The target is a dynein light chain from a flowering plant (Mesangiospermae).

Target sequence: MLEGKALVEDTDMPIKMQIQAMAYASQALDLYDVLDCKSIAAHIKKEFDKKYGNGWQCVVGSNFGCFFTHTKGTFIYFTLETLNFLIFKGASSPPPPPPPPQ

Starting binder sequence: MELKVDIEDYEVKVTDDFLRVSIEKGGYYRNLFYKDVGKSPDEGDEEEIGNFSEEEKKKLIEIAKEALKKYEEAQ

Every structure and binding change here comes from a computational prediction, and none is measured.

## Round 1: Lys13Leu, Phe18Leu, Tyr28Arg and Ile61Ala

The binder's Lys13 forms a salt bridge with target Asp10 and a hydrogen bond to the backbone of target Glu9. Binder Phe18 rests on the target's Glu9, Asp10 and Tyr77, Tyr28 on its Thr69, and Ile61 on its Phe67. Does making all four mutations help or hurt predicted binding?

It hurts badly. The variant cannot be placed reliably on the target, so the starting sequence remains the working design. Losing a salt bridge along with several packing surfaces is a plausible cause, but no single mutation can be blamed.

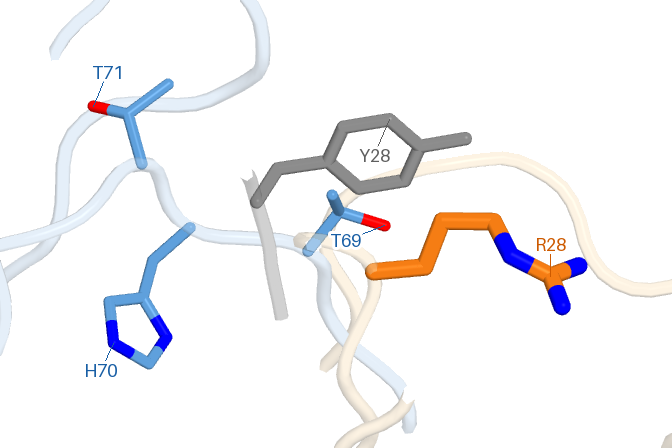
Tyr28Arg near target Thr69, His70 and Thr71, with the variant laid onto the earlier pose, the old side chain in gray, the new one in orange and target residues in blue. Throughout, dashed lines are the polar contacts of just the one model drawn; the description keeps to bonds found in a majority of the models.

## Round 2: Lys39Glu and Glu47Leu

Binder Lys39 only grazes target Asn63. Binder Glu47 sits in a strand, pairing its backbone with the target's Gly65 and Phe67 and leaning on its Cys66. Do these mutations strengthen or weaken the modelled complex?

They weaken it greatly. Neither new residue holds a lasting contact, and binder Lys35 stops packing against target Phe64. Disturbed strand pairing at position 47 seems the likelier cause, though the charge reversal at 39 may contribute.

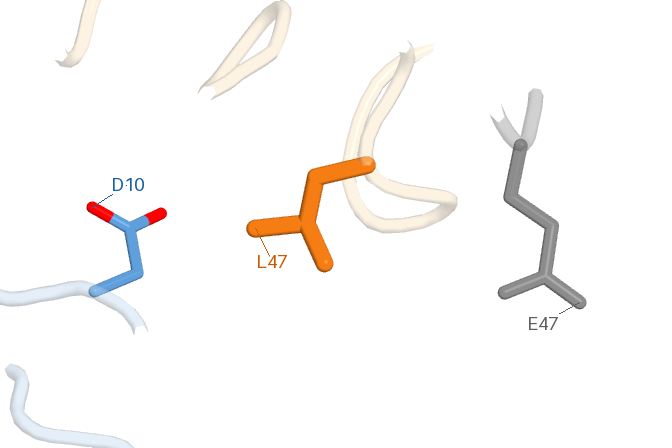
Glu47Leu with target Asp10, the old binder superimposed on the new pose.

## Round 3: Asp6Asn

Asp6, in the binder's first strand, has no consistent contact with the target. Is the Asp6Asn variant predicted to bind worse than the working design?

No, they are comparable, and the mutation is not kept. Asn6 also stays clear of the target, which probably explains why the charge matters little. Elsewhere, binder Lys39 settles against target Asn63.

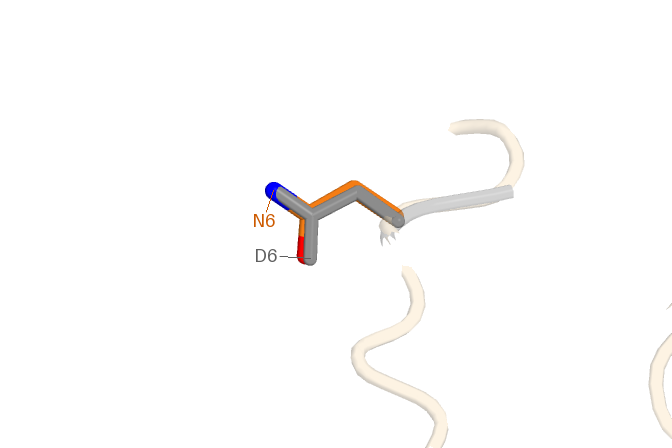
Asp6Asn, with no target residue near enough to show.

## Round 4: Arg20Phe

Arg20, in the binder's third strand, makes a salt bridge with the target's Asp10 and lies against its Phe75. Is the Arg20Phe variant expected to be a stronger binder?

No, it is predicted to be far weaker, and no dependable bound arrangement emerges. A phenyl ring could in principle pack against target Phe75, but it cannot pair with a carboxylate, and its rigid bulk may fit poorly.

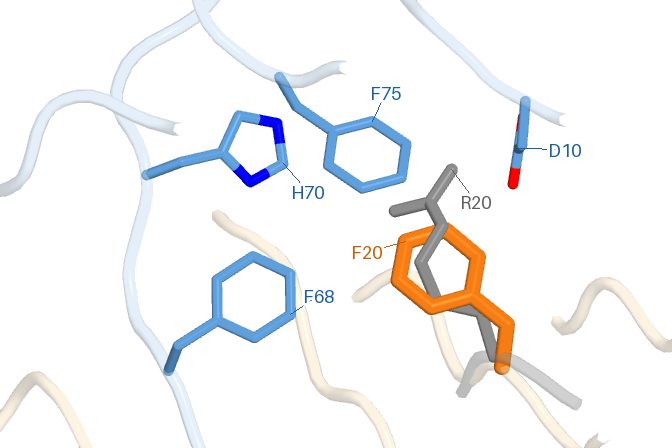
Arg20Phe overlaid on the earlier pose, beside target Asp10, Phe68, His70 and Phe75.

## Round 5: Gly27His, Lys35Tyr, Asp36His and Phe52Val

All four positions lie in binder loops. Gly27 brushes the target's Thr71 and Lys72, and Asp36 its Asn63. Binder Lys35 pairs backbones with target Phe64 and touches both it and target Asn84, while binder Phe52 covers target Phe67 and Phe68. How does this variant's predicted affinity compare with the working design's?

It falls far short, and its placement on the target is uncertain. Shrinking Phe52 may remove useful aromatic packing, and replacing glycine may strain a loop, but the effects cannot be separated.

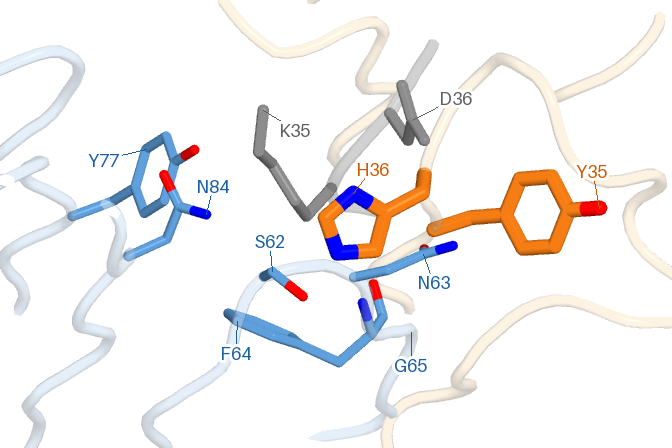
Lys35Tyr and Asp36His overlaid on the earlier pose, near target Asn63, Phe64, Tyr77 and Asn84.

## Round 6: Leu32Glu

Leu32, in the binder's fourth strand, presses against target Phe67. Is the Leu32Glu variant predicted to be the better binder?

No, it is predicted to be much worse, with no trustworthy docking position. Binder Phe52, Leu60 and Ile61 gather around the same target ring, so glutamate probably puts a charge into a greasy cluster, where shedding its water is costly.

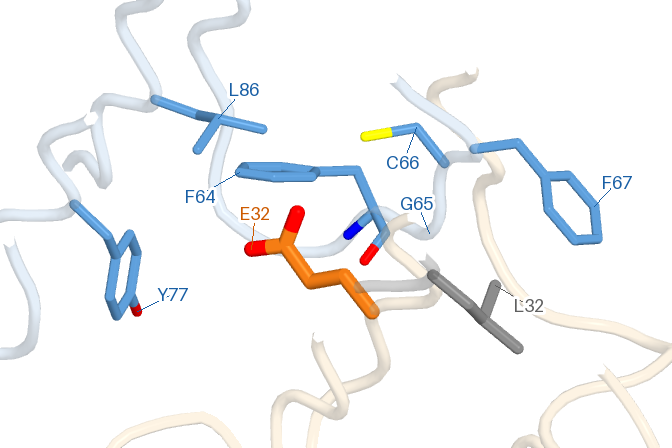
Leu32Glu overlaid on the earlier pose, near target Phe64, Gly65, Cys66 and Phe67.

## Round 7: Phe18Tyr and Glu47Met

Binder Phe18 touches target Glu9, Asp10 and Tyr77 without hydrogen bonding to them. Binder Glu47 pairs with the backbone of target Gly65 and Phe67 and touches target Cys66. Do these mutations help or hurt predicted binding?

They help, and both enter the working design. Tyr18 still packs against the target's Asp10 and Tyr77, and now hydrogen bonds to Asp10 and the Glu9 backbone. Met47 keeps the strand pairing and reaches target Val59 and Phe64, while binder Ile49 picks up target Cys66. The gain could come from the added hydroxyl, the nonpolar packing or both.

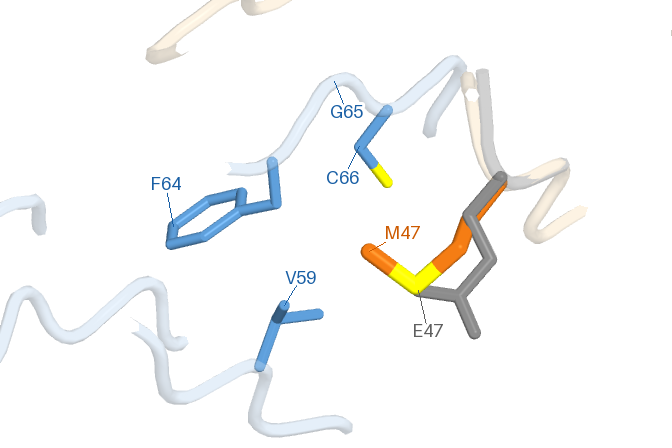
Glu47Met beside target Val59, Phe64, Gly65 and Cys66.

## Round 8: Ile49Lys

Ile49, in the binder's fifth strand, contacts target Gln57, Cys66 and Phe88 and pairs backbones with target Phe67. Does Ile49Lys strengthen or weaken the modelled complex?

It does neither, so isoleucine stays. Lys49 keeps the backbone pairing, extends it to target Thr69, and lies against target Phe68 and Phe88. Lysine's long hydrocarbon stem can apparently stand in for a hydrophobic side chain here.

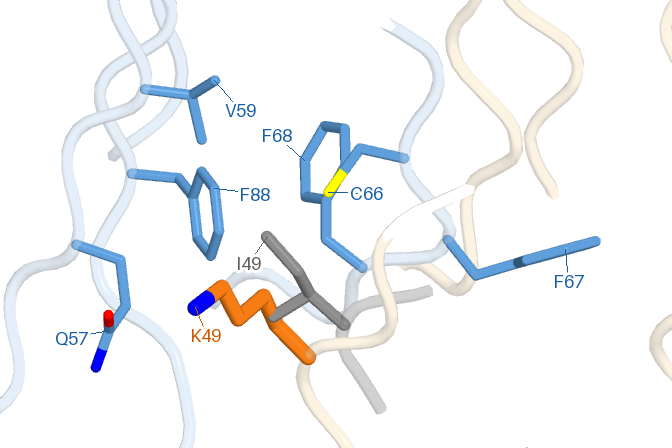
Ile49Lys among target Gln57, Cys66, Phe67, Phe68 and Phe88.

## Round 9: Arg20Ala

Binder Arg20 still forms its salt bridge with target Asp10 and rests on target Phe75. Is the Arg20Ala variant predicted to bind worse than the working design?

Yes, worse. Ala20 makes no lasting contact with the target. Since both a small and an aromatic replacement do poorly, arginine's combination of reach and positive charge is probably what suits this spot.

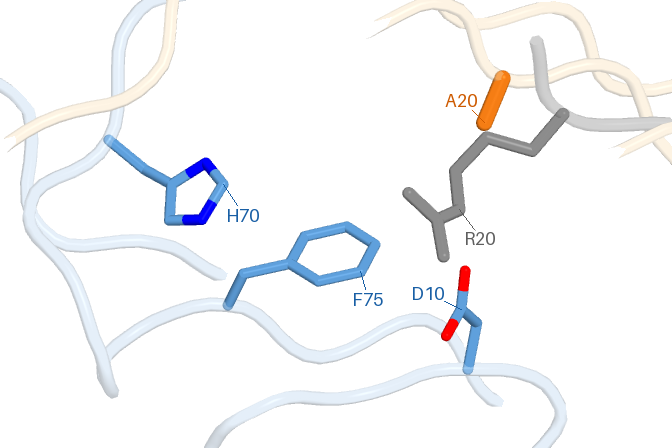
Arg20Ala with target Asp10, His70 and Phe75.

## Round 10: Lys13Glu and Phe33Thr

In the working design, Lys13 only skims target Glu9 and Asp10. Binder Phe33 nestles among target Phe64, Phe68, Tyr77 and Leu86, its backbone bonded to target Cys66. Is this variant expected to be a stronger binder?

No, it is computed to be far weaker. Glu13 brings a negative charge close to target Asp10, and Thr33 keeps the backbone pairing but packs only against target Phe68. Repulsion and an underfilled pocket may both contribute. New contacts elsewhere, such as binder Lys35 with target Tyr77, do not compensate.

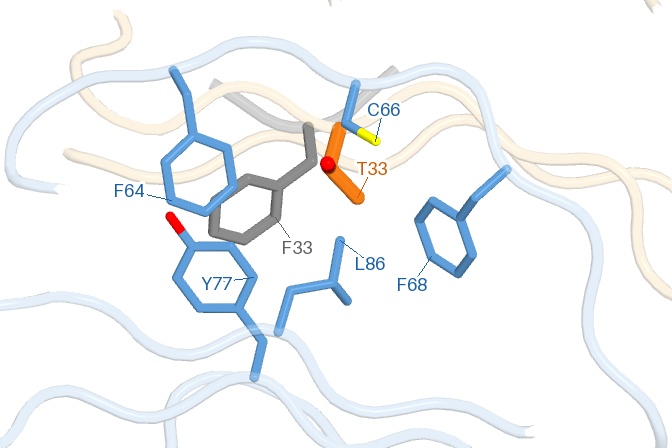
Phe33Thr among target Phe64, Cys66, Phe68, Tyr77 and Leu86.

## Round 11: Tyr18Leu and Leu32Trp

Binder Tyr18 hydrogen bonds to the target's Glu9 and Asp10 and packs against its Asp10 and Tyr77. Binder Leu32 touches target Phe67. How does this variant compare with the working design in predicted affinity?

It falls short. Leu18 touches target Glu9 and Tyr77 but loses the hydrogen bonds, while Trp32 spreads across target Gly65, Cys66 and Phe67, and several surrounding contacts rearrange. The missing hydroxyl is a reasonable suspect, though tryptophan's bulk could also be responsible.

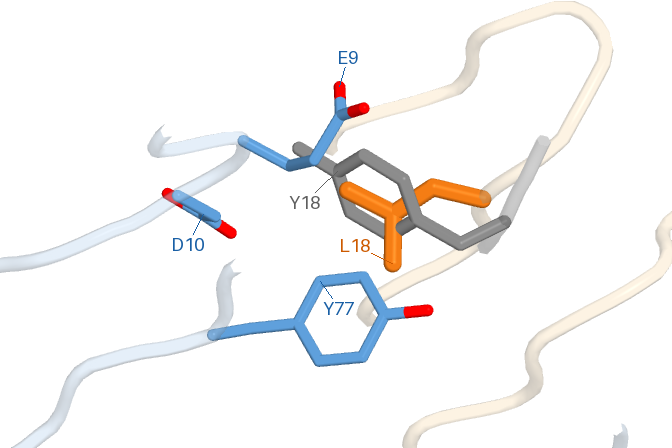
Tyr18Leu beside target Glu9, Asp10 and Tyr77.

## Round 12: Phe33Tyr

Binder Phe33 occupies the pocket lined by target Phe64, Phe68, Tyr77 and Leu86, and tyrosine adds a hydroxyl to its ring. Is the Phe33Tyr variant predicted to be the better binder?

No, it is predicted to be far worse. Tyr33 keeps its backbone pairing and its contact with the target's Phe68 and Tyr77, but loses Phe64 and Leu86. Binder Tyr18 also loses its hydrogen bond to target Asp10. The pocket seems to have little room for a polar tip.

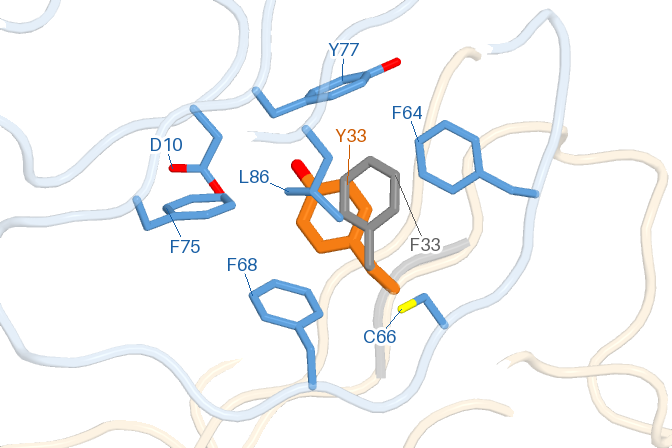
Phe33Tyr with target Asp10, Phe64, Phe68, Tyr77 and Leu86.

## Round 13: Lys57Met

Lys57 reaches from the binder's helix to lie against target Phe67. Does Lys57Met help or hurt predicted binding?

It hurts a great deal. Met57 has no stable target contact and the binder shifts, its Tyr28, Met47 and Ile49 losing target Thr71, Phe64 and Gln57, respectively. Lysine's charge may be useful beside an aromatic ring, but its contacts alone do not explain so large a drop.

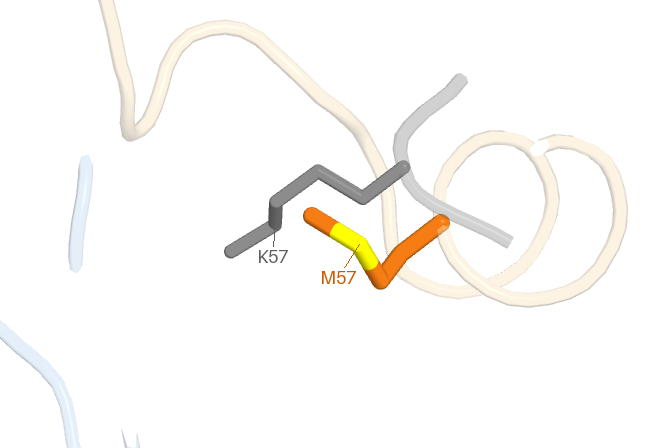
Lys57Met, with the old binder superimposed on the new pose and no target residue close enough to show.

## Round 14: Met47Val

Binder Met47 pairs backbones with target Gly65 and Phe67 and extends to target Val59 and Phe64. Does Met47Val strengthen or weaken the modelled complex?

It weakens it sharply. The binder moves, and Val47 no longer holds on to the target. Valine generally suits strands, but this result and the leucine variant of round 2 suggest that branched aliphatic side chains fit this site poorly.

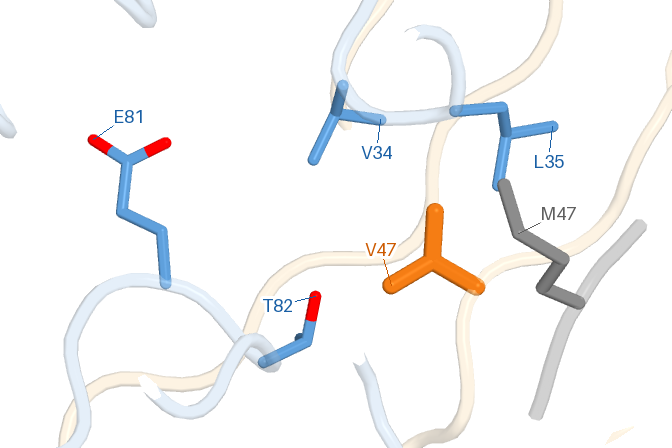
Met47Val with target Val34, Leu35, Glu81 and Thr82, the old binder superimposed on the new pose.

## Round 15: Glu46Tyr

Glu46, in the loop leading into the binder's fifth strand, lies against target Gly65 and Phe67. Is the Glu46Tyr variant predicted to bind worse than the working design?

No, it is predicted to bind better, and it becomes the working design. Tyr46 covers target Gly65, Cys66 and Phe67. Binder Ile49 gains backbone pairing with target Thr69, while binder Tyr34 lets go of target Gly65. A flat ring probably suits the surface over a glycine and beside a phenylalanine better than a carboxylate does.

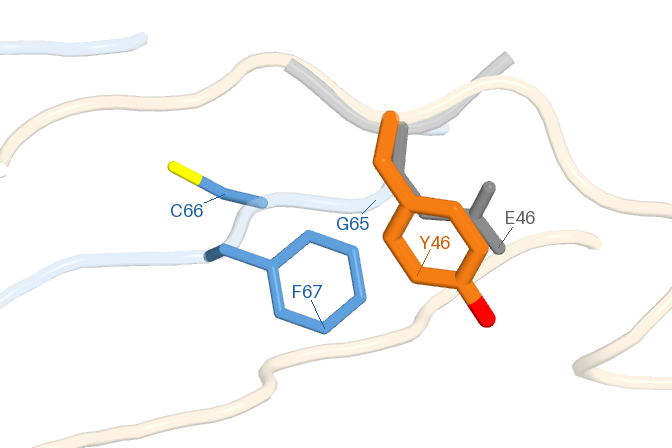
Glu46Tyr beside target Gly65, Cys66 and Phe67.

## Round 16: Tyr18Asn, Lys35Tyr, Ile49Ser and Lys57Val

Binder Tyr18 hydrogen bonds to target Glu9 and Asp10, and binder Lys35 meets target Phe64 and Asn84. Binder Ile49 pairs with the target strand and touches its neighbours in the target, Gln57 and Phe88, as well as target Cys66. Binder Lys57 rests on target Phe67. Is this variant expected to be a stronger binder?

No, it is predicted to be much weaker, and no convincing complex forms. Three interface side chains shrink at once, so lost packing is a likely cause, although each mutation's share is unknown.

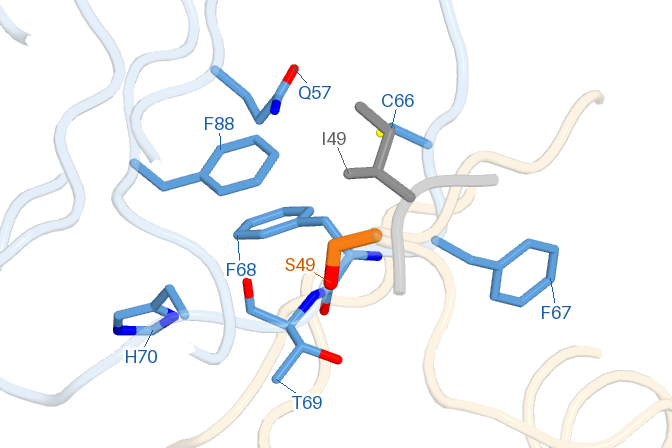
Ile49Ser overlaid on the earlier pose, near target Gln57, Cys66, Phe67, Thr69 and Phe88.

## Round 17: Asp17Asn, Gly44Gln, Met47Glu and Glu48Asp

Asp17, in a binder loop, hydrogen bonds to target Tyr77 and sits near the similarly charged target Glu9. Binder Gly44 makes no regular contact, Met47 pairs with the target strand and touches target Val59, and Glu48 grazes target Phe67. How does this variant's predicted affinity compare with the working design's?

It comes out ahead, and all four mutations are kept. Asn17 hydrogen bonds to target Glu9 in place of Tyr77. Glu47 retains the backbone pairing without the packing on target Val59, while Gln44 and Asp48 remain peripheral. Binder Lys13 gains packing on target Asp10 but loses its bond to target Glu9, binder Phe33 trades target Leu86 for Cys66, and binder Ile49 loses its pairing with target Thr69. Relief of charge repulsion at position 17 is an appealing explanation, but that mutation is never tested alone.

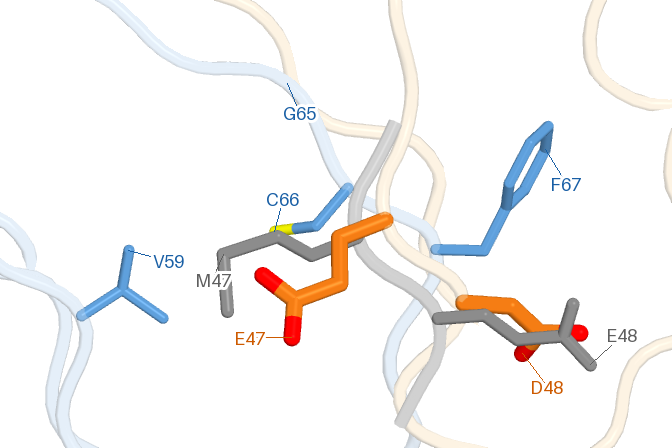
Met47Glu and Glu48Asp beside target Val59, Gly65, Cys66 and Phe67.

## What this target wants from a binder

The round 17 design is the best overall, and is predicted to bind far better than the start. It carries Asp17Asn, Phe18Tyr, Gly44Gln, Glu46Tyr and Glu48Asp, with position 47 back at its original glutamate.

Final binder sequence: MELKVDIEDYEVKVTDNYLRVSIEKGGYYRNLFYKDVGKSPDEQDYEDIGNFSEEEKKKLIEIAKEALKKYEEAQ

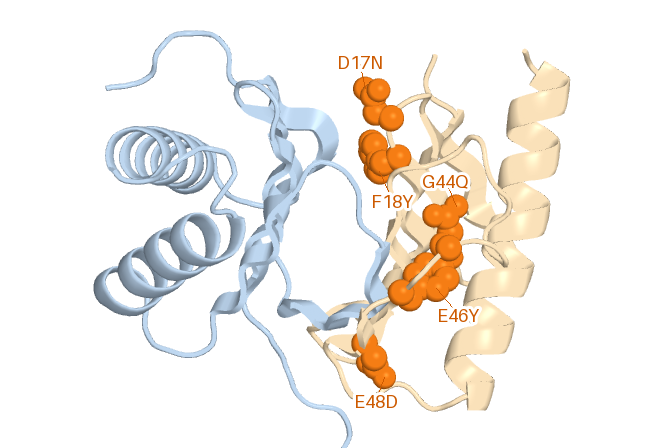
The final complex, with the target in pale blue, the binder in pale orange and side chains that differ from the start as orange spheres.

The predictions favor a binder that pairs backbones with the target's Phe64 to His70 stretch, using binder positions 29, 31, 33, 35, 47 and 49. Among these, position 33 wants phenylalanine in its hydrophobic pocket, where even tyrosine is costly. Position 47 accepts glutamate or methionine, while variants with valine or leucine fare badly. Position 49 takes isoleucine or lysine about equally well.

Around target Phe67, the favored binder residues are Leu32, Tyr46, Phe52, Lys57, Leu60 and Ile61. Single mutations support tyrosine over glutamate at 46, leucine over glutamate at 32, and lysine over methionine at 57. Acidic side chains at 32 and 46 are therefore best avoided, but added hydrophobicity is no guarantee of a gain.

At the target's acidic Glu9 and Asp10, the predictions favor positive charge and hydrogen bond donors. Binder Arg20 has the firmest support, while the evidence for Lys13, Asn17 and Tyr18 comes only from combined mutations. Here the modelled results argue against adding negative charge or exchanging polar partners for purely nonpolar side chains.